# A nanobody against an AcrR-family regulator from Arcanobacterium

The surface this nanobody covers is mostly helical. One helix presents charged side chains around a histidine and an isoleucine, while a neighbouring stretch sets a row of glutamates beside nonpolar residues and a short loop. The target is an AcrR-family DNA-binding transcriptional regulator from Arcanobacterium, or possibly one domain of it.

Target sequence: MVKQARSMQTRKSILDATHRVIIRDGASKITVSAITAEADITRSLFYHYFATKEEVVEALLDYVIDEFLEELEEWNNAREPGNIEKALDEATVLMRKILHEDGPFATSLAHDANAQLYLVFIDRAARRIALYISETTVQDYEKRHSISISHINETLYILLTGLAALIRSNPEISNEKIARIIAETLHLHTHFI

Starting nanobody: QVQLQESGGGLVQAGGSLRLSCAVSGITIDKYIMYWYRQAPGKQRELVAIIFRGGSTGYADSAKGRFTISRDNTKNTVYLQMDNLKPEDTAVYYCNAIRVLSNYWGQGTQVTVSS

Structure prediction before any mutation:
Amino acid sequence: MVKQARSMQTRKSILDATHRVIIRDGASKITVSAITAEADITRSLFYHYFATKEEVVEALLDYVIDEFLEELEEWNNAREPGNIEKALDEATVLMRKILHEDGPFATSLAHDANAQLYLVFIDRAARRIALYISETTVQDYEKRHSISISHINETLYILLTGLAALIRSNPEISNEKIARIIAETLHLHTHFI
Amino acid sequence: QVQLQESGGGLVQAGGSLRLSCAVSGITIDKYIMYWYRQAPGKQRELVAIIFRGGSTGYADSAKGRFTISRDNTKNTVYLQMDNLKPEDTAVYYCNAIRVLSNYWGQGTQVTVSS
Repeated sequence: MVKQARSMQTRKSILDATHRVIIRDGASKITVSAITAEADITRSLFYHYFATKEEVVEALLDYVIDEFLEELEEWNNAREPGNIEKALDEATVLMRKILHEDGPFATSLAHDANAQLYLVFIDRAARRIALYISETTVQDYEKRHSISISHINETLYILLTGLAALIRSNPEISNEKIARIIAETLHLHTHFI
Repeated sequence: QVQLQESGGGLVQAGGSLRLSCAVSGITIDKYIMYWYRQAPGKQRELVAIIFRGGSTGYADSAKGRFTISRDNTKNTVYLQMDNLKPEDTAVYYCNAIRVLSNYWGQGTQVTVSS
């Protein structure tokens, strides 16, 4: 238990060092040498935890996605139940925040400096968020309505990745249009006109 | 309502010290990455210091060795100790609290370092 806790703390320290390199220098500057210098560790100790810089970036993004899911759960628990139009409006705002507001990597995820991070993040995040939504929000919605989508997880994954790409490429798209796309794709009962 | 209130700025002679505080209400800072940024007139806002949820820290090259970020989760407050101040450090200093879905800024506190 003590050895395992120290190993996890060392692994987290490497992730934090990687995060600091991204914030200070940008994702294009990530190298094993930059990370080990920032963490004040040997390359041998780094390779004990990660085979490549790509592995450490993926692990960092998984940690960030874990924190995102924690925050999403807090949002989901605090939202007004039964008001699907408001929930869709808020979800649209959250998606724009993830893509276009400055976040944990100093600039927005849609920023060109974060292109490498964006590609890895969107695939990994969409898979985990789709599962979360299917196990929580969809179940909560089904208490009051029906959803006749036999492959809800895959549909959510497609919707999440497609909307992220659409918002990234066309940031002027209206929140109303995004909310309508969501409602029509998932066959949600709403009063959007 | 989330509020970040910076204090502790002011006028100081070169070589002097200041301690900035960022008192936070409406959220608990233990879930956030906390930042200090600064912005001089006519320049872009730049990162000064960062402190992670677990307490690890990072600094811009211009701040290393002179500035220390710290947090007190029980007081819901973040600090920036600034030592050996230089005229180049003159700026408005902003506290920033970030999660993936949440990004909150303070109104800033002026730091002026005279030669």

Every structure and binding outcome here is a computed prediction, not a measurement. Residues are numbered sequentially along each chain, without an antibody numbering scheme. Each trial makes a substitution in the parent, the best nanobody so far, and is judged against it.

## Trial 1: I50F

Nanobody I50, in CDR2, only grazes the target's I23. I50F seems to enhance predicted affinity and is carried forward.

The ring rests against target R20 and I23, while nanobody V100 and N103 gain contact with target E67 and P104, respectively. Phenylalanine probably fills space that isoleucine leaves open, offering a flat face to the nonpolar portions of both neighbours.

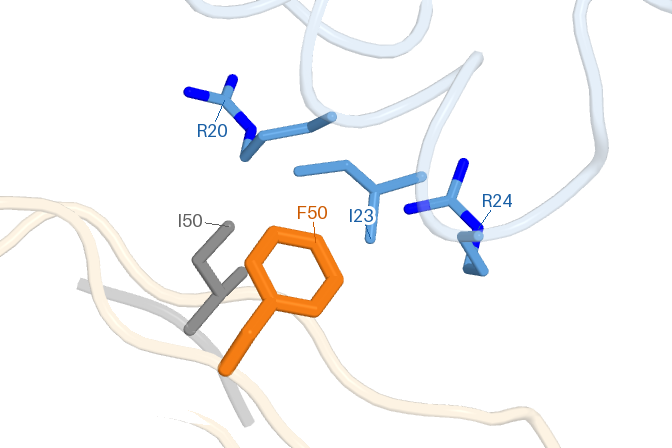
I50F beside target R20, I23 and R24, with the old side chain gray, the new one orange and target residues blue. Each close-up shows one of several predicted models, with close polar atoms joined by dashes; the discussion ignores those that don't recur across predictions.

## Trial 2: F52L

F52, also in CDR2, lies against target D16, H19, R20 and I23. With F52L in place, predicted binding rises, and this design becomes the parent.

Leucine retains only D16 and H19. Elsewhere, nanobody R53 settles against target E67 and nanobody R99 forms a salt bridge with target E70, although nanobody N103 leaves P104. A smaller nonpolar side chain may let the loops seat more comfortably.

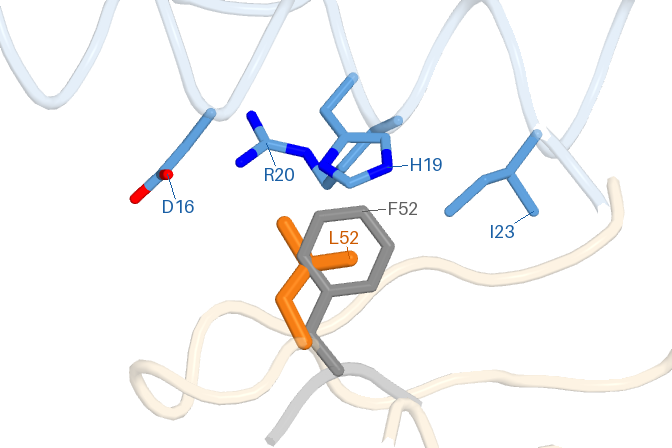
F52L with target D16, H19, R20 and I23.

## Trial 3: F50Y

The parent's F50 contacts target R20 and I23. Should F50Y be made, recognition of the target is predicted to deteriorate sharply, so phenylalanine stays.

Tyrosine meets the same residues, and nanobody I33 gains contact with target P104, so the contacts do not explain the loss. Possibly the added hydroxyl is crowded, or shielded from water without a hydrogen-bond partner.

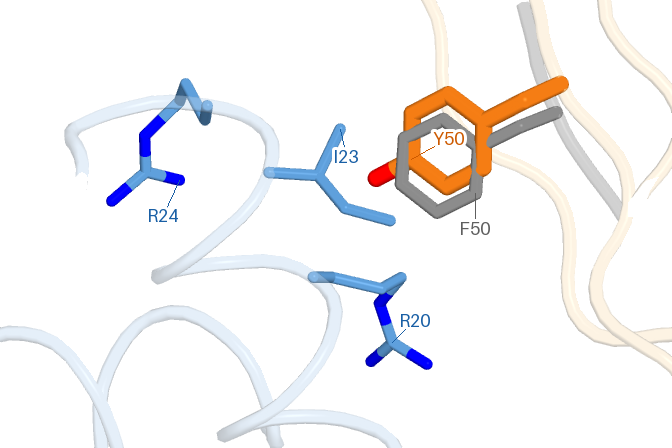
F50Y with target R20, I23 and R24.

## Trial 4: L52K

L52 sits against target D16 and H19. L52K seems to diminish predicted affinity greatly and is set aside.

The modelling yields no reliable arrangement of the complex. Although lysine could in principle pair with D16, its charge may be poorly accommodated so near H19 and the positive R20.

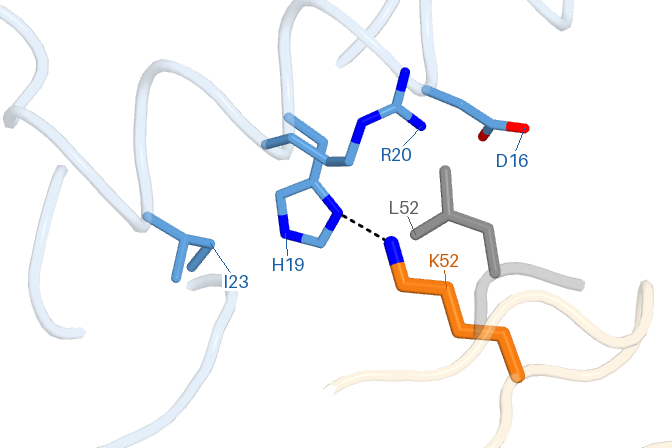
L52K with target D16, H19, R20 and I23.

## Trial 5: T57Q

T57 in CDR2 makes only glancing contact with target R20. With T57Q in place, predicted binding stays about level, and the parent is retained.

Glutamine is just as loosely associated with R20. The position appears peripheral enough that a longer polar side chain makes little difference.

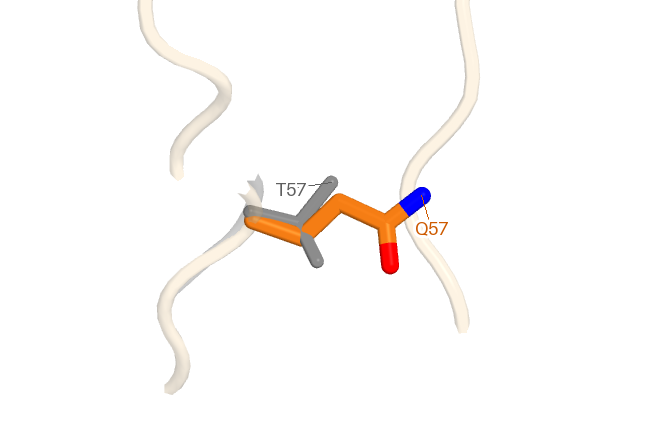
T57Q, with no target residue close enough to be drawn.

## Trial 6: F50L

This substitution replaces the ring that lies against target R20 and I23. Should F50L be made, recognition is expected to deteriorate, and the parent keeps F50.

Leucine reaches both residues, and R20 also gains contact with nanobody L52 and a backbone hydrogen bond involving nanobody T57. These additions do not account for the decline. Since isoleucine also fares worse than phenylalanine, a broad ring probably fits here better than a branched chain.

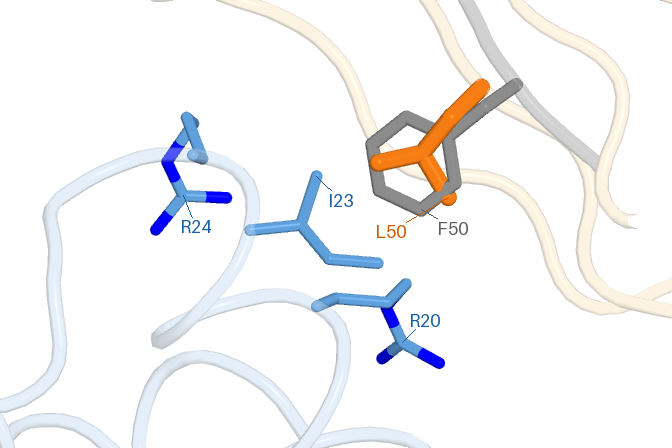
F50L with target R20, I23 and R24.

## Trial 7: I33T

I33 in CDR1 brushes target H19 and I23. I33T seems to leave predicted affinity essentially intact and is not adopted.

Threonine has no lasting contact with the target, and nanobody R53 no longer rests against target E67. The light contacts of isoleucine apparently contribute little in this parent.

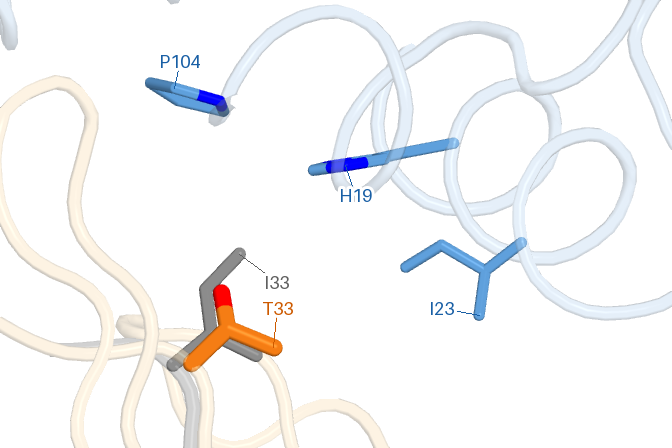
I33T with target H19, I23 and P104.

## Trial 8: L52H

Leucine at position 52 touches target D16 and H19. With L52H in place, predicted binding falls steeply, so leucine remains.

Histidine keeps H19 but loses D16, and the salt bridge from nanobody R99 to target E70 disappears. A rigid, polar ring may fit poorly where a nonpolar side chain sits well.

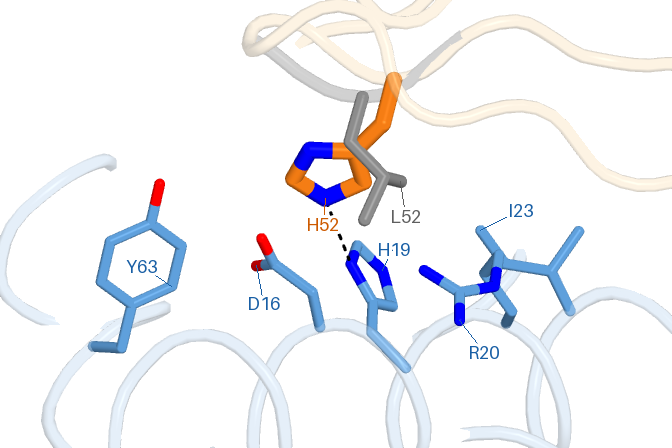
L52H with target D16, H19, R20, I23 and Y63.

## Trial 9: L52G

Glycine removes the side chain that meets target D16 and H19. Should L52G be made, predicted recognition will deteriorate severely, and the parent stands.

No dependable binding geometry emerges. The likely costs are an unfilled space against the helix and a more flexible CDR2, suggesting that leucine does more than avoid a clash.

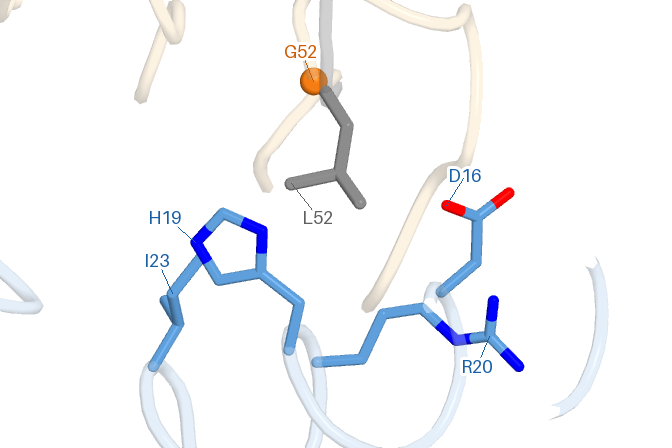
L52G laid onto the parent's pose, with target D16, H19, R20 and I23.

## Trial 10: L101V

L101 in CDR3 nestles among target F68, E71, L94 and I98, with backbone hydrogen bonds to E71 and K97. L101V seems to leave computed affinity largely intact, and L101 is kept.

Valine preserves the side-chain contacts and the bond to E71, and now leans on K97 without hydrogen bonding to it. Nanobody R99 loses its salt bridge to E71. This largely nonpolar recess apparently accepts either branched residue.

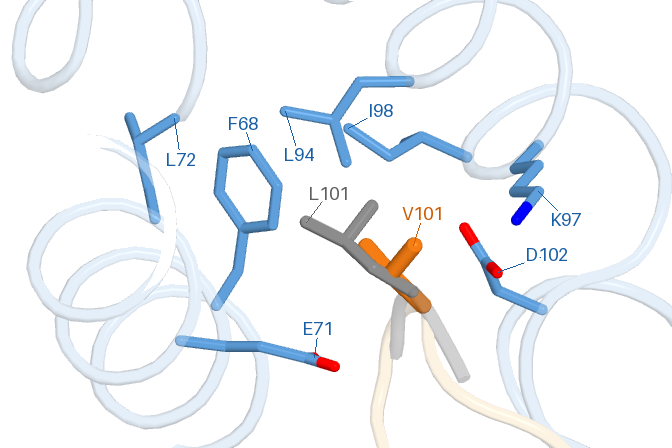
L101V with target F68, E71, L72, L94, K97, I98 and D102.

## Trial 11: Y59K

Y59 in CDR2 lies at the fringe of target R24. With Y59K in place, predicted binding stays roughly level, and the parent is unchanged.

Lysine likewise only skims R24. The two positive charges may remain far enough apart, and sufficiently exposed to water, to matter little.

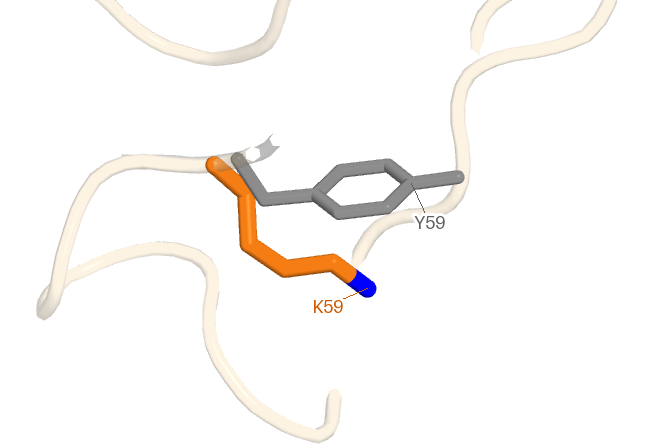
Y59K, with no target residue near enough to be drawn.

## Trial 12: R99T

R99 in CDR3 forms salt bridges with target E70, E71 and E74 and also lies along E71. Should R99T be made, recognition is predicted to deteriorate markedly, so arginine is retained.

Threonine touches only target E67. Nanobody K31 loses its salt bridge to E74, and nanobody V100 and S102 lose their backbone hydrogen bonds to E71, though V100 gains target V64. Arginine's reach and charge probably anchor the loop on the glutamates and support the neighbouring bonds.

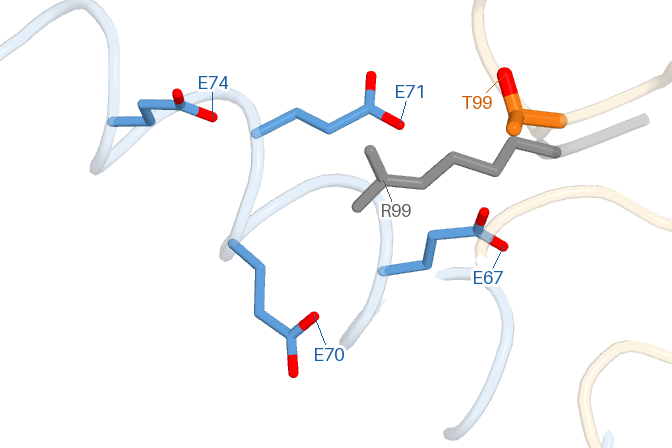
R99T with target E67, E70, E71 and E74.

## Trial 13: L52R

Arginine replaces the leucine resting against target D16 and H19. L52R seems to diminish predicted affinity drastically and is discarded.

As with lysine, the complex cannot be placed with any certainty. A long, positive side chain appears unsuitable here despite the nearby aspartate.

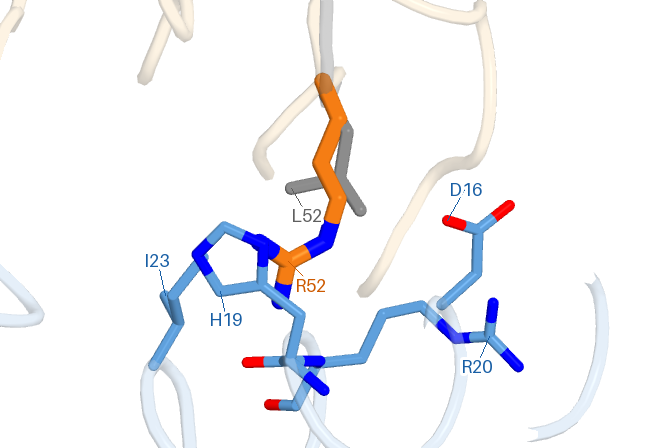
L52R laid onto the parent's pose, with target D16, H19, R20 and I23.

## Trial 14: S102G

S102 in CDR3 hydrogen bonds to target E71 through both backbone and side chain. With S102G in place, predicted binding stays near the parent's level, and serine is kept.

Glycine preserves the backbone bond, which suggests that the serine hydroxyl is dispensable.

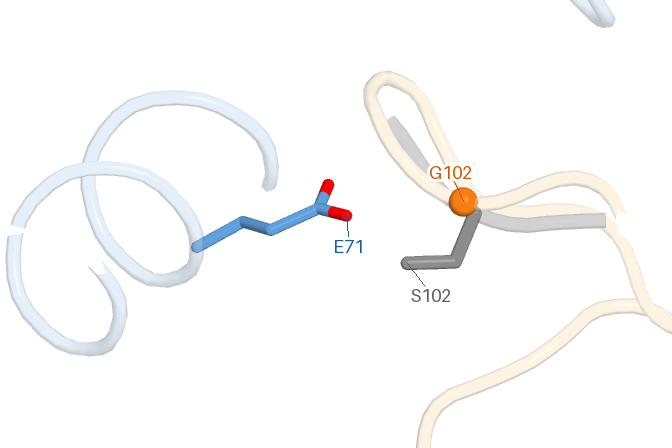
S102G with target E71.

## Trial 15: V100F

V100 in CDR3 touches target F68 and makes a backbone hydrogen bond to E71. Should V100F be made, recognition is expected to improve, and the substitution is carried forward.

Phenylalanine keeps both interactions and extends to target V64, I98, P104 and F121. Nanobody I33 gains contact with P104, while nanobody R53 loses its salt bridge to target E67. The ring probably fills a hydrophobic pocket that valine only begins to occupy.

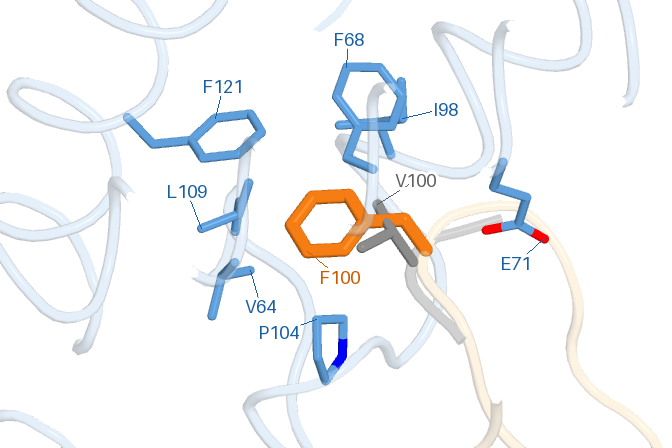
V100F with target V64, F68, E71, I98, P104, L109 and F121.

## The final design

The best design combines I50F, F52L and V100F. It is predicted to bind far better than the starting nanobody, with a confidently modelled interface.

Final nanobody: QVQLQESGGGLVQAGGSLRLSCAVSGITIDKYIMYWYRQAPGKQRELVAFILRGGSTGYADSAKGRFTISRDNTKNTVYLQMDNLKPEDTAVYYCNAIRFLSNYWGQGTQVTVSS

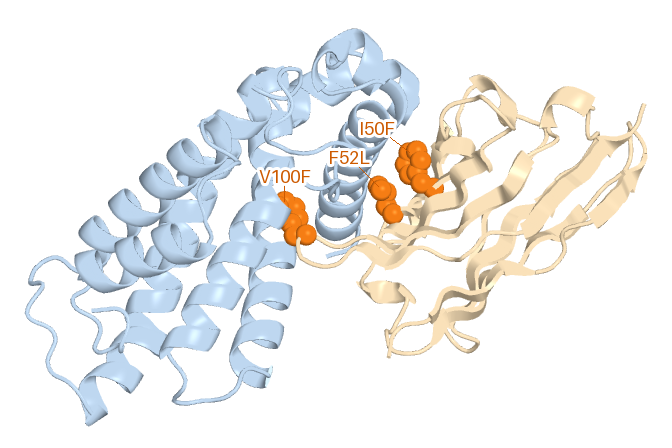
The final complex, with the target pale blue, the nanobody pale orange and side chains that differ from the start as orange spheres.

## What this target wants from a binder

Against the helix bearing target D16, H19, R20 and I23, the predictions favor phenylalanine at nanobody position 50 and leucine at 52. At 50 they disfavor branched aliphatic residues and especially tyrosine. At 52 phenylalanine is second best, and lysine, arginine, histidine and glycine should be avoided.

In CDR3, the predictions favor arginine at 99 facing target E70, E71 and E74, where the short, neutral threonine fares much worse. They favor phenylalanine at 100 for the pocket around target F68 and F121, and accept leucine or valine at 101. Backbone hydrogen bonds from positions 100 to 102 to target E71 persist in the final model and appear worth preserving.

Nanobody positions 33, 57, 59 and 102 each tolerate the one substitution tried. The predicted gains come from fitting nonpolar side chains to the available space while keeping the charged anchor at 99.